# Tuning a minibinder against very short patch repair endonuclease

The target was very short patch repair endonuclease from Actinomycetes, or possibly one domain of it: MARARRADTAPELALRRILHAHRLRYRVGYPVPGAPRRSIDIAFTRARLAIFIDGCYWHGCPQHSTAPKNNAGWWQDKFAANAARDADTNRLLVEKGWTVMRVWEHENPDTVASRVLAALHG

The starting design was an 89-residue minibinder: QKRVDLDRVVRRIKELFPKRFGKLSDIFMKAPFTKVAMHVGVTNDQVFESEQNLRDFARQFAELFGLSEEDERRLLELLRREQEAYRRQ

Predicted complex (target, then binder):
């Protein structure tokens, strides 16, 4: 399923817990300016920093998860559509002066939090 | 305005790593390229605007697809050759 339709996933909660421990103030599921049916997973509205935690269902393809071998075309089309939508969301946010950070849900949440702190310091 | 020939770039990536990507369509290969570019924080064209962007892209692409350090270097060299074509526009 598309990542934009889910919130409070375990990777997302792990990152938020660390951000909260650093006393950072953020919004969850904040509407994308210009596309309010889309949401930013974690938004720092004053800093205009938008964080997306992307599911890495393609990460399973190098190790080959459950993708059907005879339905590779359907899976490829779905992945391509998701990539196109994400690229459009990034463009909309950048046009509105936001910085966009995309991280994979399998990334170490402490490392991701360090990247967030560095981006906010700027 | 400069535009990367992404069709050529992804075809060459498939040729460099036929076991990993040979079964994927050329049209599809643009999607993982675009996803990695977004995770580097750039557009597809911007991947080729600086050496730092090329290195960041190659690292993220290699991490995503489990490429070895040697294969990451091979990818980076391919991207540098494509950067030369990009710059000559």
């Amino acid at each position: 399923m598309a990542r934009a339709r889910r919130a409070d996933t375990a990777p997302e909660l792990a990152l938020r817990r660390i951000l909260h421990a650093h006393r950072l103030r953020y919004r969850v599921g904040y509407p994308v300016p210009g596309a309010p049916r889309r949401s930013i997973d974690i938004a720092f509205t004053r800093a205009r920093l938008a964080i997306f935690i992307d599911g890495c269902y393609w990460h399973g393809c190098p190790q080959h998860s459950t993708a059907p071998k005879n339905n590779a075309g359907w899976w490829q089309d779905k992945f391509a559509a998701n990539a196109a939508r994400d690229a459009d969301t990034n463009r909309l946010l950048v046009e509105k002066g936001w910085t966009v950070m995309r991280v994979w849900e399998h990334e170490n949440p402490d490392t991701v939090a360090s990247r967030v702190l560095a981006a906010l310091h700027g | 305005q400069k535009r990367v020939d992404l069709d050529r770039v992804v075809r060459r990536i498939k040729e460099l790593f036929p076991k990993r990507f040979g079964k994927l369509s050329d049209i599809f290969m643009k999607a993982p390229f675009t996803k990695v570019a977004m995770h580097v924080g750039v557009t597809n064209d911007q991947v080729f605007e600086s050496e730092q962007n090329l290195r960041d892209f190659a690292r993220q692409f290699a991490e995503l697809f489990g490429l070895s350090e040697e294969d990451e270097r091979r990818l980076l060299e391919l991207l540098r050759r494509e950067q030369e074509a990009y710059r000559r526009q």

The site combined aromatic surfaces, including the target's Trp58, Trp75, Phe79 and Trp104, with a charged patch formed by its Asp54, Asp86 and Arg102. The binder laid its second helix across this site, presenting Phe28, Ala31, Pro32, Lys35, Met38 and His39. Leu24 and Ser25 joined in from the preceding loop, and Leu64 and Phe65 from the fourth helix.

Each trial altered the best design so far, called the incumbent, and was compared with it. All structures and binding effects here were computed, and none has been tested by experiment.

## Trial 1: F57V

F57V was predicted to diminish binding sharply and was discarded. Phe57, in the binder's fourth helix, had no lasting contact with the target, yet the valine variant could not be placed reliably. Lost contacts cannot explain this, though the large ring may have supported the binder's own fold.

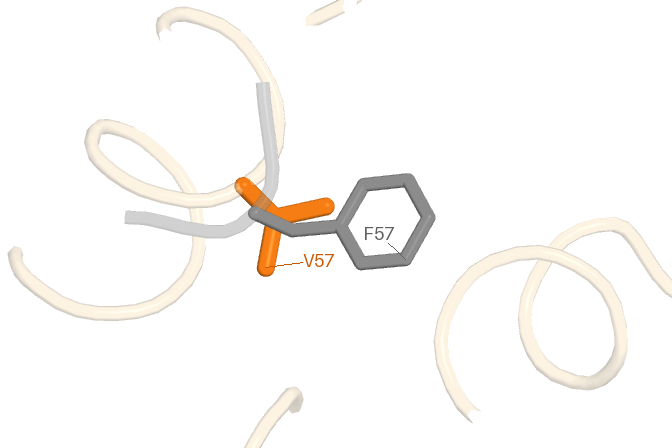
F57V laid onto the earlier pose, with the old side chain gray and the new one orange; target residues, blue in close-ups, are too distant to appear here. Here and below, any dashes link polar atoms that lie close in one sampled model; the text counts only contacts that most of the models share.

## Trial 2: P32D

With P32D, the modelled interaction became far weaker, so proline stayed. The binder's Pro32 had rested against target Phe79, and aspartate left the complex without a dependable arrangement. A carboxylate is costly to strip of water, and an aromatic face probably offered little in return.

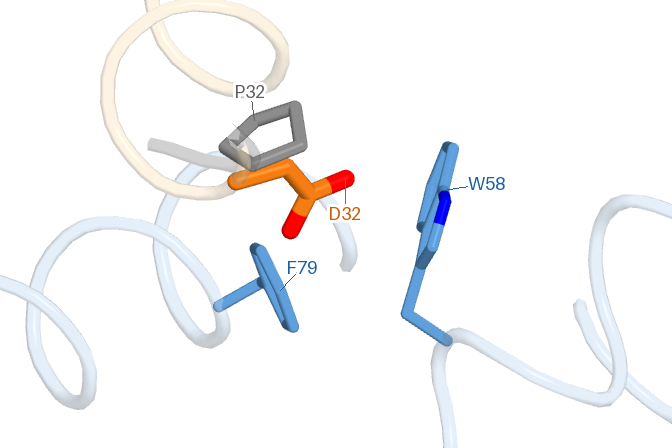
P32D laid onto the earlier pose, beside target Trp58 and Phe79.

## Trial 3: F28N

F28N left predicted binding about the same and was not adopted. The binder's Phe28 had touched target Trp58, Trp75, Gln76 and Phe79. Asparagine instead hydrogen-bonded to target Asp77, while binder Lys35 added packing against target Asp54. These gains may have offset the lost aromatic contact.

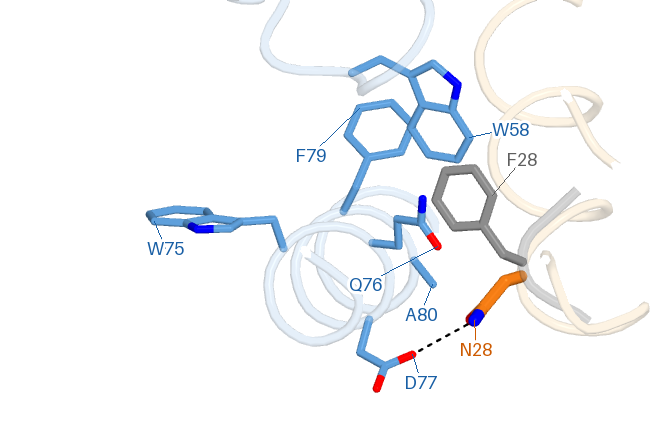
F28N among target Trp58, Trp75, Gln76, Asp77 and Phe79.

## Trial 4: F28W

Expected affinity was essentially unchanged by F28W, and the starting design remained the incumbent. Of the target residues that phenylalanine had reached, tryptophan kept only Gln76. A larger ring thus bought no broader contact, and the aromatic packing at this position appeared dispensable in this design.

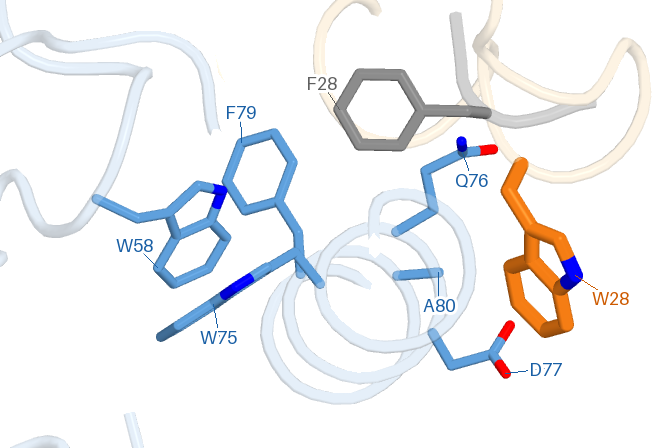
F28W with target Trp58, Trp75, Gln76 and Phe79.

## Trial 5: I27K

I27K was predicted to boost binding and became the incumbent. Neither side chain at this second-helix position held a steady contact with the target. Elsewhere, binder Arg20 gained a backbone hydrogen bond to target Gln63, and binder Lys35 settled against target Asp54. Lysine may have suited an exposed position better than isoleucine, but the contacts gave no direct explanation.

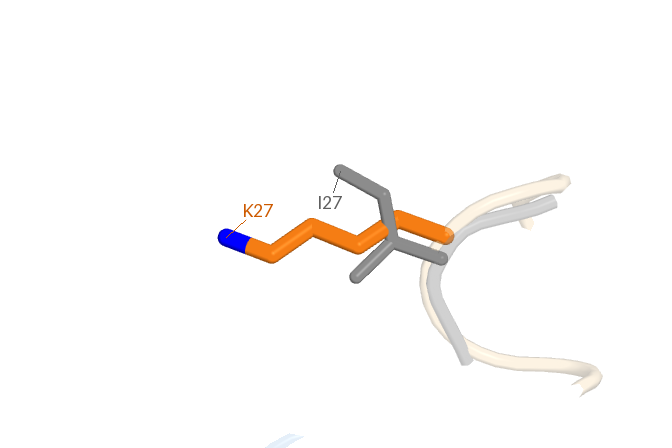
I27K, with no target residue near enough to be drawn.

## Trial 6: H39D

H39D made binding far less likely, by the model, and was rejected. The binder's His39 had nestled among target Asp54, Arg102, Val103 and Trp104, hydrogen-bonding to Asp54, Trp104 and the Arg102 backbone. The variant had no trustworthy placement. Charged aspartate cannot donate hydrogen bonds as histidine does, and target Asp54 probably repelled it.

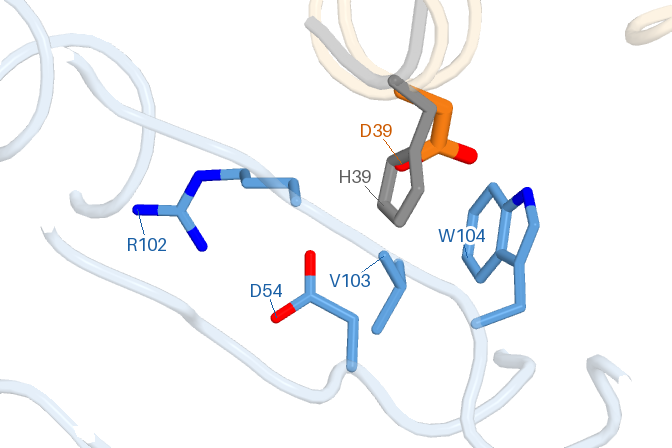
H39D laid onto the earlier pose, with target Asp54, Arg102, Val103 and Trp104.

## Trial 7: A31G/T34S

A31G/T34S was expected to reduce affinity greatly, and neither change was kept. On the binder's second helix, Ala31 had lain against target Phe79 and Ala80, while Thr34 only grazed target Ala87. With both shortened, the binder's position became uncertain. Glycine may have removed useful packing and loosened the helix, but its effect was not separated from serine's.

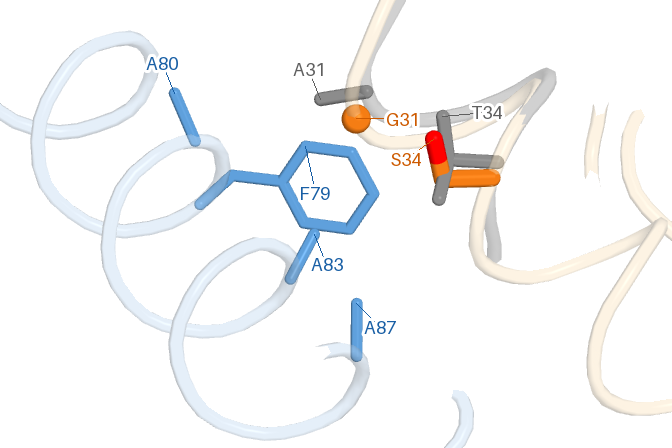
A31G/T34S near target Phe79, Ala80, Ala83 and Ala87.

## Trial 8: L64W

The modelled interaction got weaker with L64W, so leucine was retained. In the incumbent, Leu64 of the fourth helix touched target Trp104, whereas tryptophan reached target Trp58 and Phe79 as well. The wider contact did not account for the loss. Perhaps the bulky ring fitted awkwardly among these aromatics.

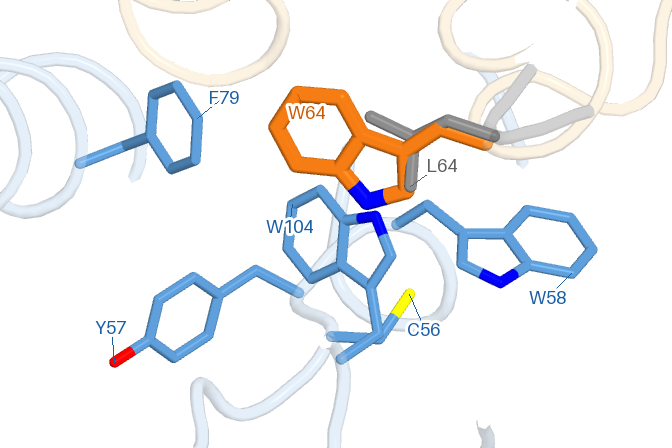
L64W with target Cys56, Tyr57, Trp58, Phe79 and Trp104.

## Trial 9: L24Q/K35L

L24Q/K35L was predicted to diminish binding severely and was dropped. The binder's loop residue Leu24 had leaned on target Gln76. Binder Lys35 had formed salt bridges with target Asp54 and Asp86 and lain along Phe79 and Trp104, despite the like charge of nearby Arg102. No convincing complex emerged for the variant. Losing the salt bridges is a plausible cause, although L24Q may have contributed.

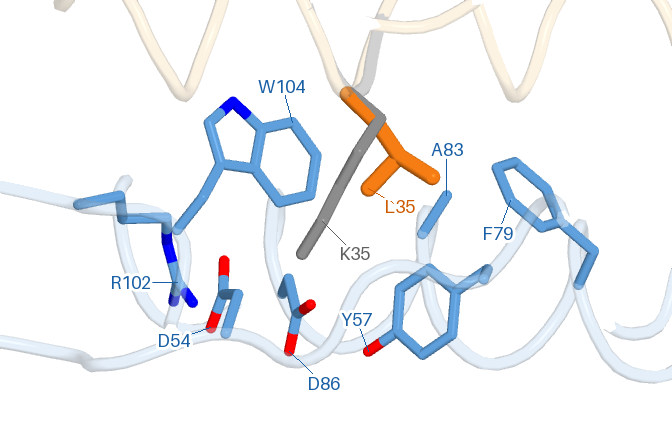
K35L laid onto the earlier pose, among target Asp54, Phe79, Asp86, Arg102 and Trp104.

## Trial 10: K35H/Q60D

By the model, K35H/Q60D was much less likely to bind, and the incumbent stood. Histidine at binder position 35 still touched target Trp104 but lacked lysine's salt bridges. On the fourth helix, Gln60 had hydrogen-bonded to that same tryptophan, whereas aspartate found no steady partner. The binder shifted, and its Arg20 lost the bond to target Gln63. Shorter, mostly neutral histidine seemed a poor substitute for lysine, though neither change was tested alone.

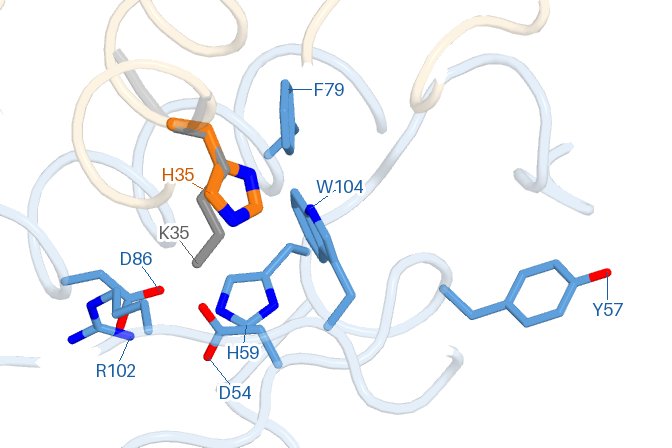
K35H with target Asp54, Phe79, Asp86, Arg102 and Trp104.

## Trial 11: H39W

Expected affinity fell steeply with H39W, which was set aside. Histidine's hydrogen bonds to target Asp54, Trp104 and the Arg102 backbone gave way to a complex that could not be modelled with confidence. Tryptophan can donate a hydrogen bond, but it lacks histidine's acceptor nitrogen and was probably too large here.

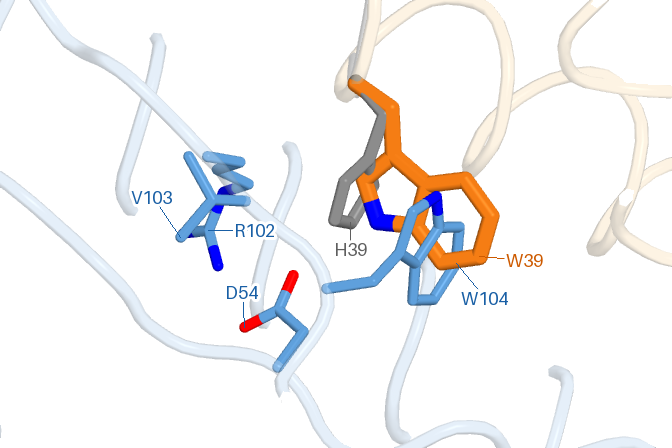
H39W laid onto the earlier pose, beside target Asp54, Arg102, Val103 and Trp104.

## Trial 12: F28I

F28I weakened the modelled interaction and was not carried forward. The incumbent's Phe28 touched target Trp75, Gln76 and Phe79, while isoleucine reached only Gln76. Binder Pro32 gained contact with target Trp58, and binder Lys35 traded packing against target Asp54 for Ala83. Binder Arg20 and Gln60 lost their hydrogen bonds to the target.

Asparagine and tryptophan had also given up aromatic contacts, in the starting design, without a penalty. The wider rearrangement, or a beta-branched side chain in the helix, may therefore explain this result better.

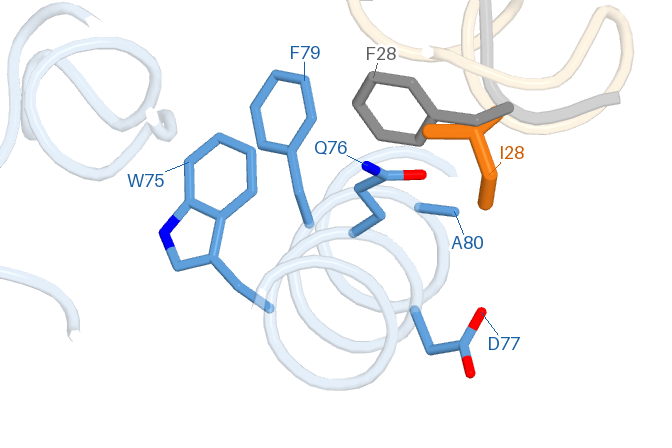
F28I near target Trp75, Gln76, Asp77, Phe79 and Ala80.

## Trial 13: P32A

P32A was expected to enhance affinity greatly, and it joined I27K in the incumbent. Alanine preserved proline's contact with target Phe79. Binder Lys27 now reached target Ala80, while binder Arg20 lost its backbone bond to target Gln63.

Such modest differences suggest that the gain came from the helix itself. Proline lacks the backbone NH used in helical hydrogen bonding. Alanine restores it and, unlike aspartate, offers the aromatic ring a small nonpolar partner.

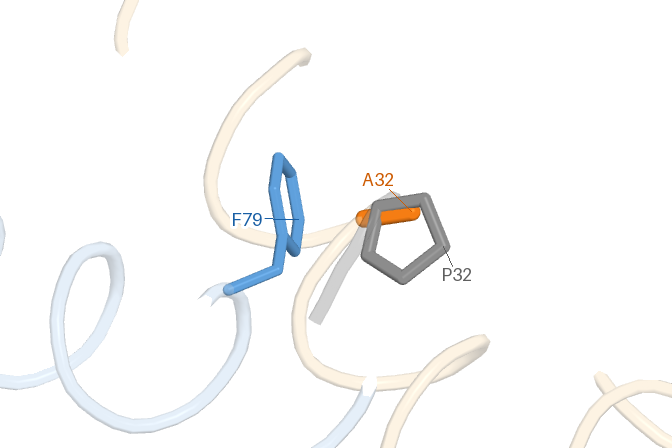
P32A beside target Phe79.

## Trial 14: L24I

L24I made the design less likely to bind, by the model, so leucine stayed. The binder's Leu24 had sat against target Gln76, which isoleucine only brushed. Binder Lys35 moved its packing from target Asp54 to Ala83, and binder Gln60 lost its hydrogen bond to target Trp104. Moving a branch point in this loop apparently disturbed distant contacts.

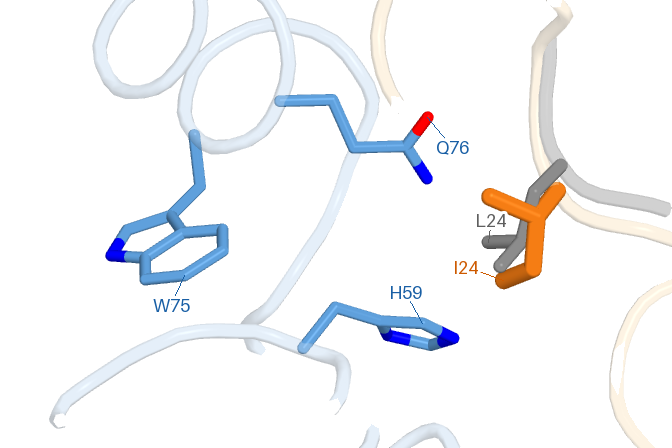
L24I with target His59, Trp75 and Gln76.

## Trial 15: H39F

Predicted binding diminished sharply with H39F, and the change was rejected. Phenylalanine kept histidine's packing against target Asp54, Arg102, Val103 and Trp104, but made no hydrogen bond to Asp54 or the Arg102 backbone. Binder Lys35 also stopped packing against target Asp54. Since the space was still filled, histidine's polar nitrogens were probably what mattered.

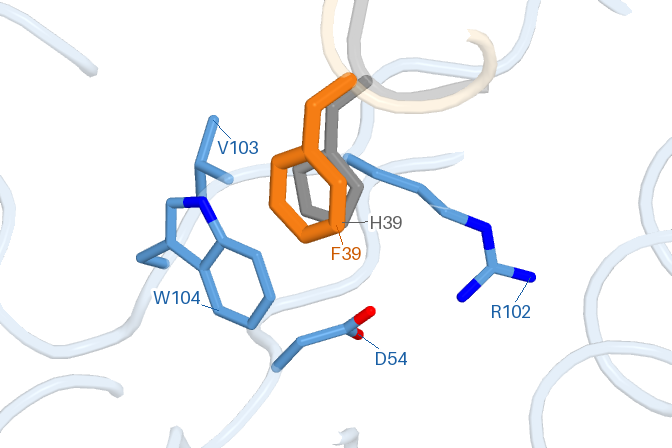
H39F among target Asp54, Arg102, Val103 and Trp104.

## Trial 16: R20K/F65H

With R20K/F65H, the modelled interaction got stronger, and both changes entered the incumbent. In the binder's loop, Arg20 had no steady partner by this stage, and lysine merely skimmed target Gln63. On the fourth helix, histidine kept Phe65's contact with target Trp58 and added packing and a hydrogen bond with target Tyr57. Binder Phe28 also gained contact with that tyrosine. A polar ring plausibly suited this target loop, but the pairing prevents crediting His65 alone.

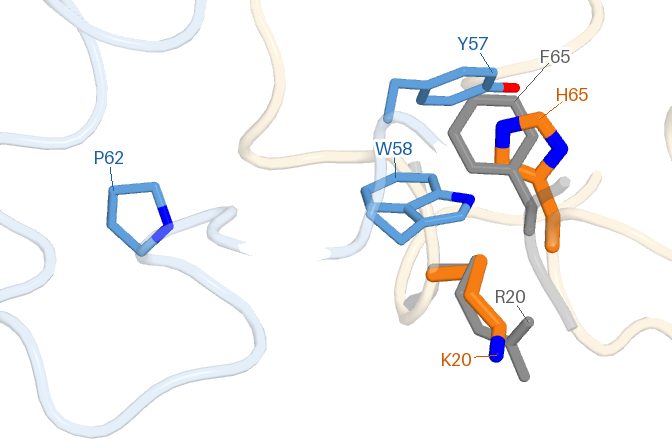
R20K/F65H with target Tyr57, Trp58 and Pro62.

## Trial 17: Q83R/R88A

Q83R/R88A made no appreciable difference to expected affinity and was not kept. Both positions lay in the binder's fifth helix, without lasting target contacts before or after. The pair also preserved net charge, which fits the neutral result.

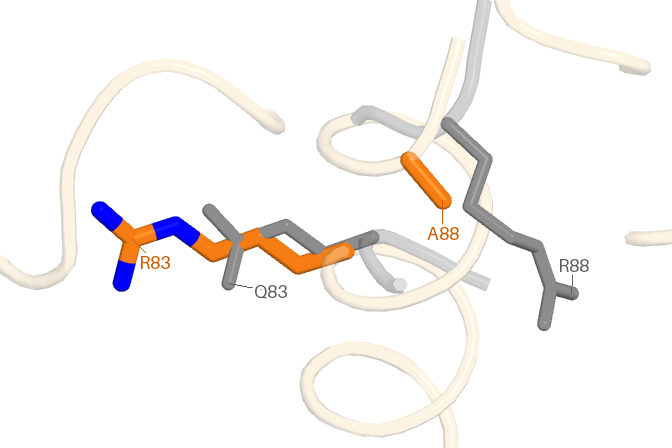
Q83R/R88A, with no target residue close enough to appear.

## Trial 18: H39L

H39L was predicted to reduce affinity drastically, leaving the incumbent in place. Histidine had hydrogen-bonded to target Asp54, Trp104 and the Arg102 backbone, whereas the leucine variant found no reliable position. As with phenylalanine, a nonpolar side chain presumably could not satisfy these polar groups.

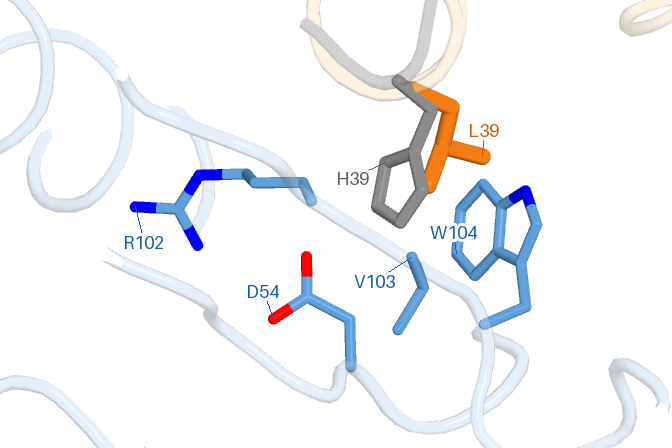
H39L laid onto the earlier pose, near target Asp54, Arg102, Val103 and Trp104.

## Trial 19: F28V/M38F

F28V/M38F was far less likely to bind, by the model, and was discarded. Binder Phe28 had spanned target Tyr57, Trp58, Trp75, Gln76 and Phe79, while binder Met38 lay along target Asp86, Ala87, Asn90 and Arg102. The variant's placement was too uncertain to assign contacts. Valine is beta-branched like isoleucine, and a rigid ring may not fit where flexible methionine did, so either change could have been responsible.

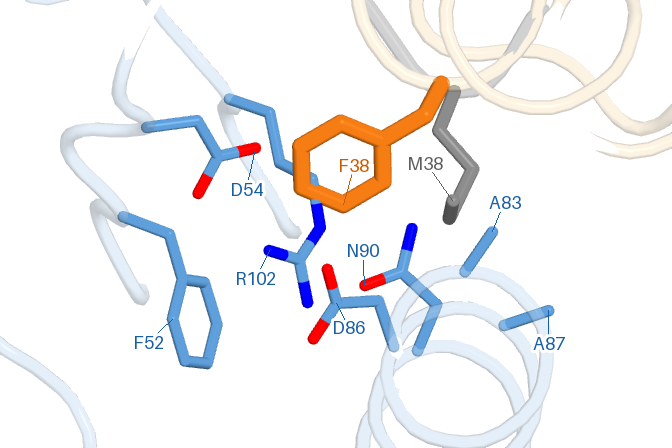
M38F laid onto the earlier pose, with target Asp86, Ala87, Asn90 and Arg102.

## The resulting design

The best design overall carried R20K/I27K/P32A/F65H: QKRVDLDRVVRRIKELFPKKFGKLSDKFMKAAFTKVAMHVGVTNDQVFESEQNLRDFARQFAELHGLSEEDERRLLELLRREQEAYRRQ

It was predicted to bind far better than the starting design, and its interface was modelled with confidence. Its Lys27, which had no steady partner when introduced, now formed a salt bridge with target Asp77, and its Ala32 rested against target Tyr57.

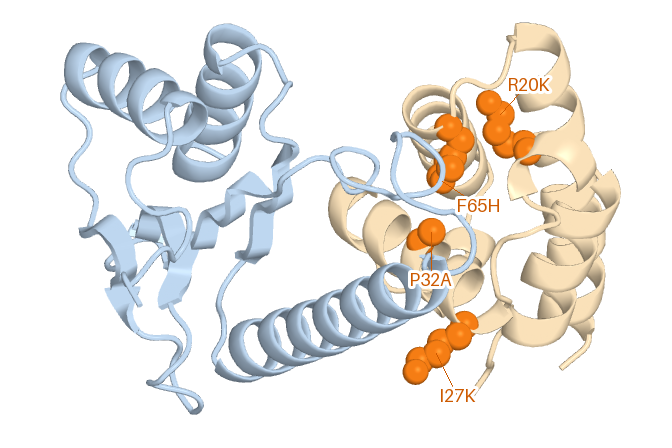
The whole final complex, with the target pale blue, the binder pale orange and side chains that differ from the start as orange spheres.

## What this target wants from a binder

The predictions favored a helix presenting precise polar groups to the patch around target Asp54. Binder His39 was the clearest requirement, combining a compact ring with hydrogen bonds: aspartate, tryptophan, phenylalanine and leucine each greatly reduced predicted binding. Binder Lys35 offered a long, positive side chain to target Asp54 and Asp86, and flexible Met38 lay alongside, though both were only replaced in paired changes.

Near the target's aromatics, the predictions favored small, helix-friendly residues: alanine at binder position 32, and probably at 31. Binder Phe28 made broad contacts, although asparagine and tryptophan were tolerated in the starting design. Around this core, the preferred binder had leucine at 24 and 64, lysine at 27, a hydrogen-bonding Gln60, and His65, introduced together with Lys20, facing target Tyr57.

The predictions argued against replacing binder His39, placing proline or aspartate at 32, using isoleucine at 24 or 28, or enlarging Leu64 to tryptophan. They also favored keeping binder Phe57, which seemed to matter even without a steady contact with the target.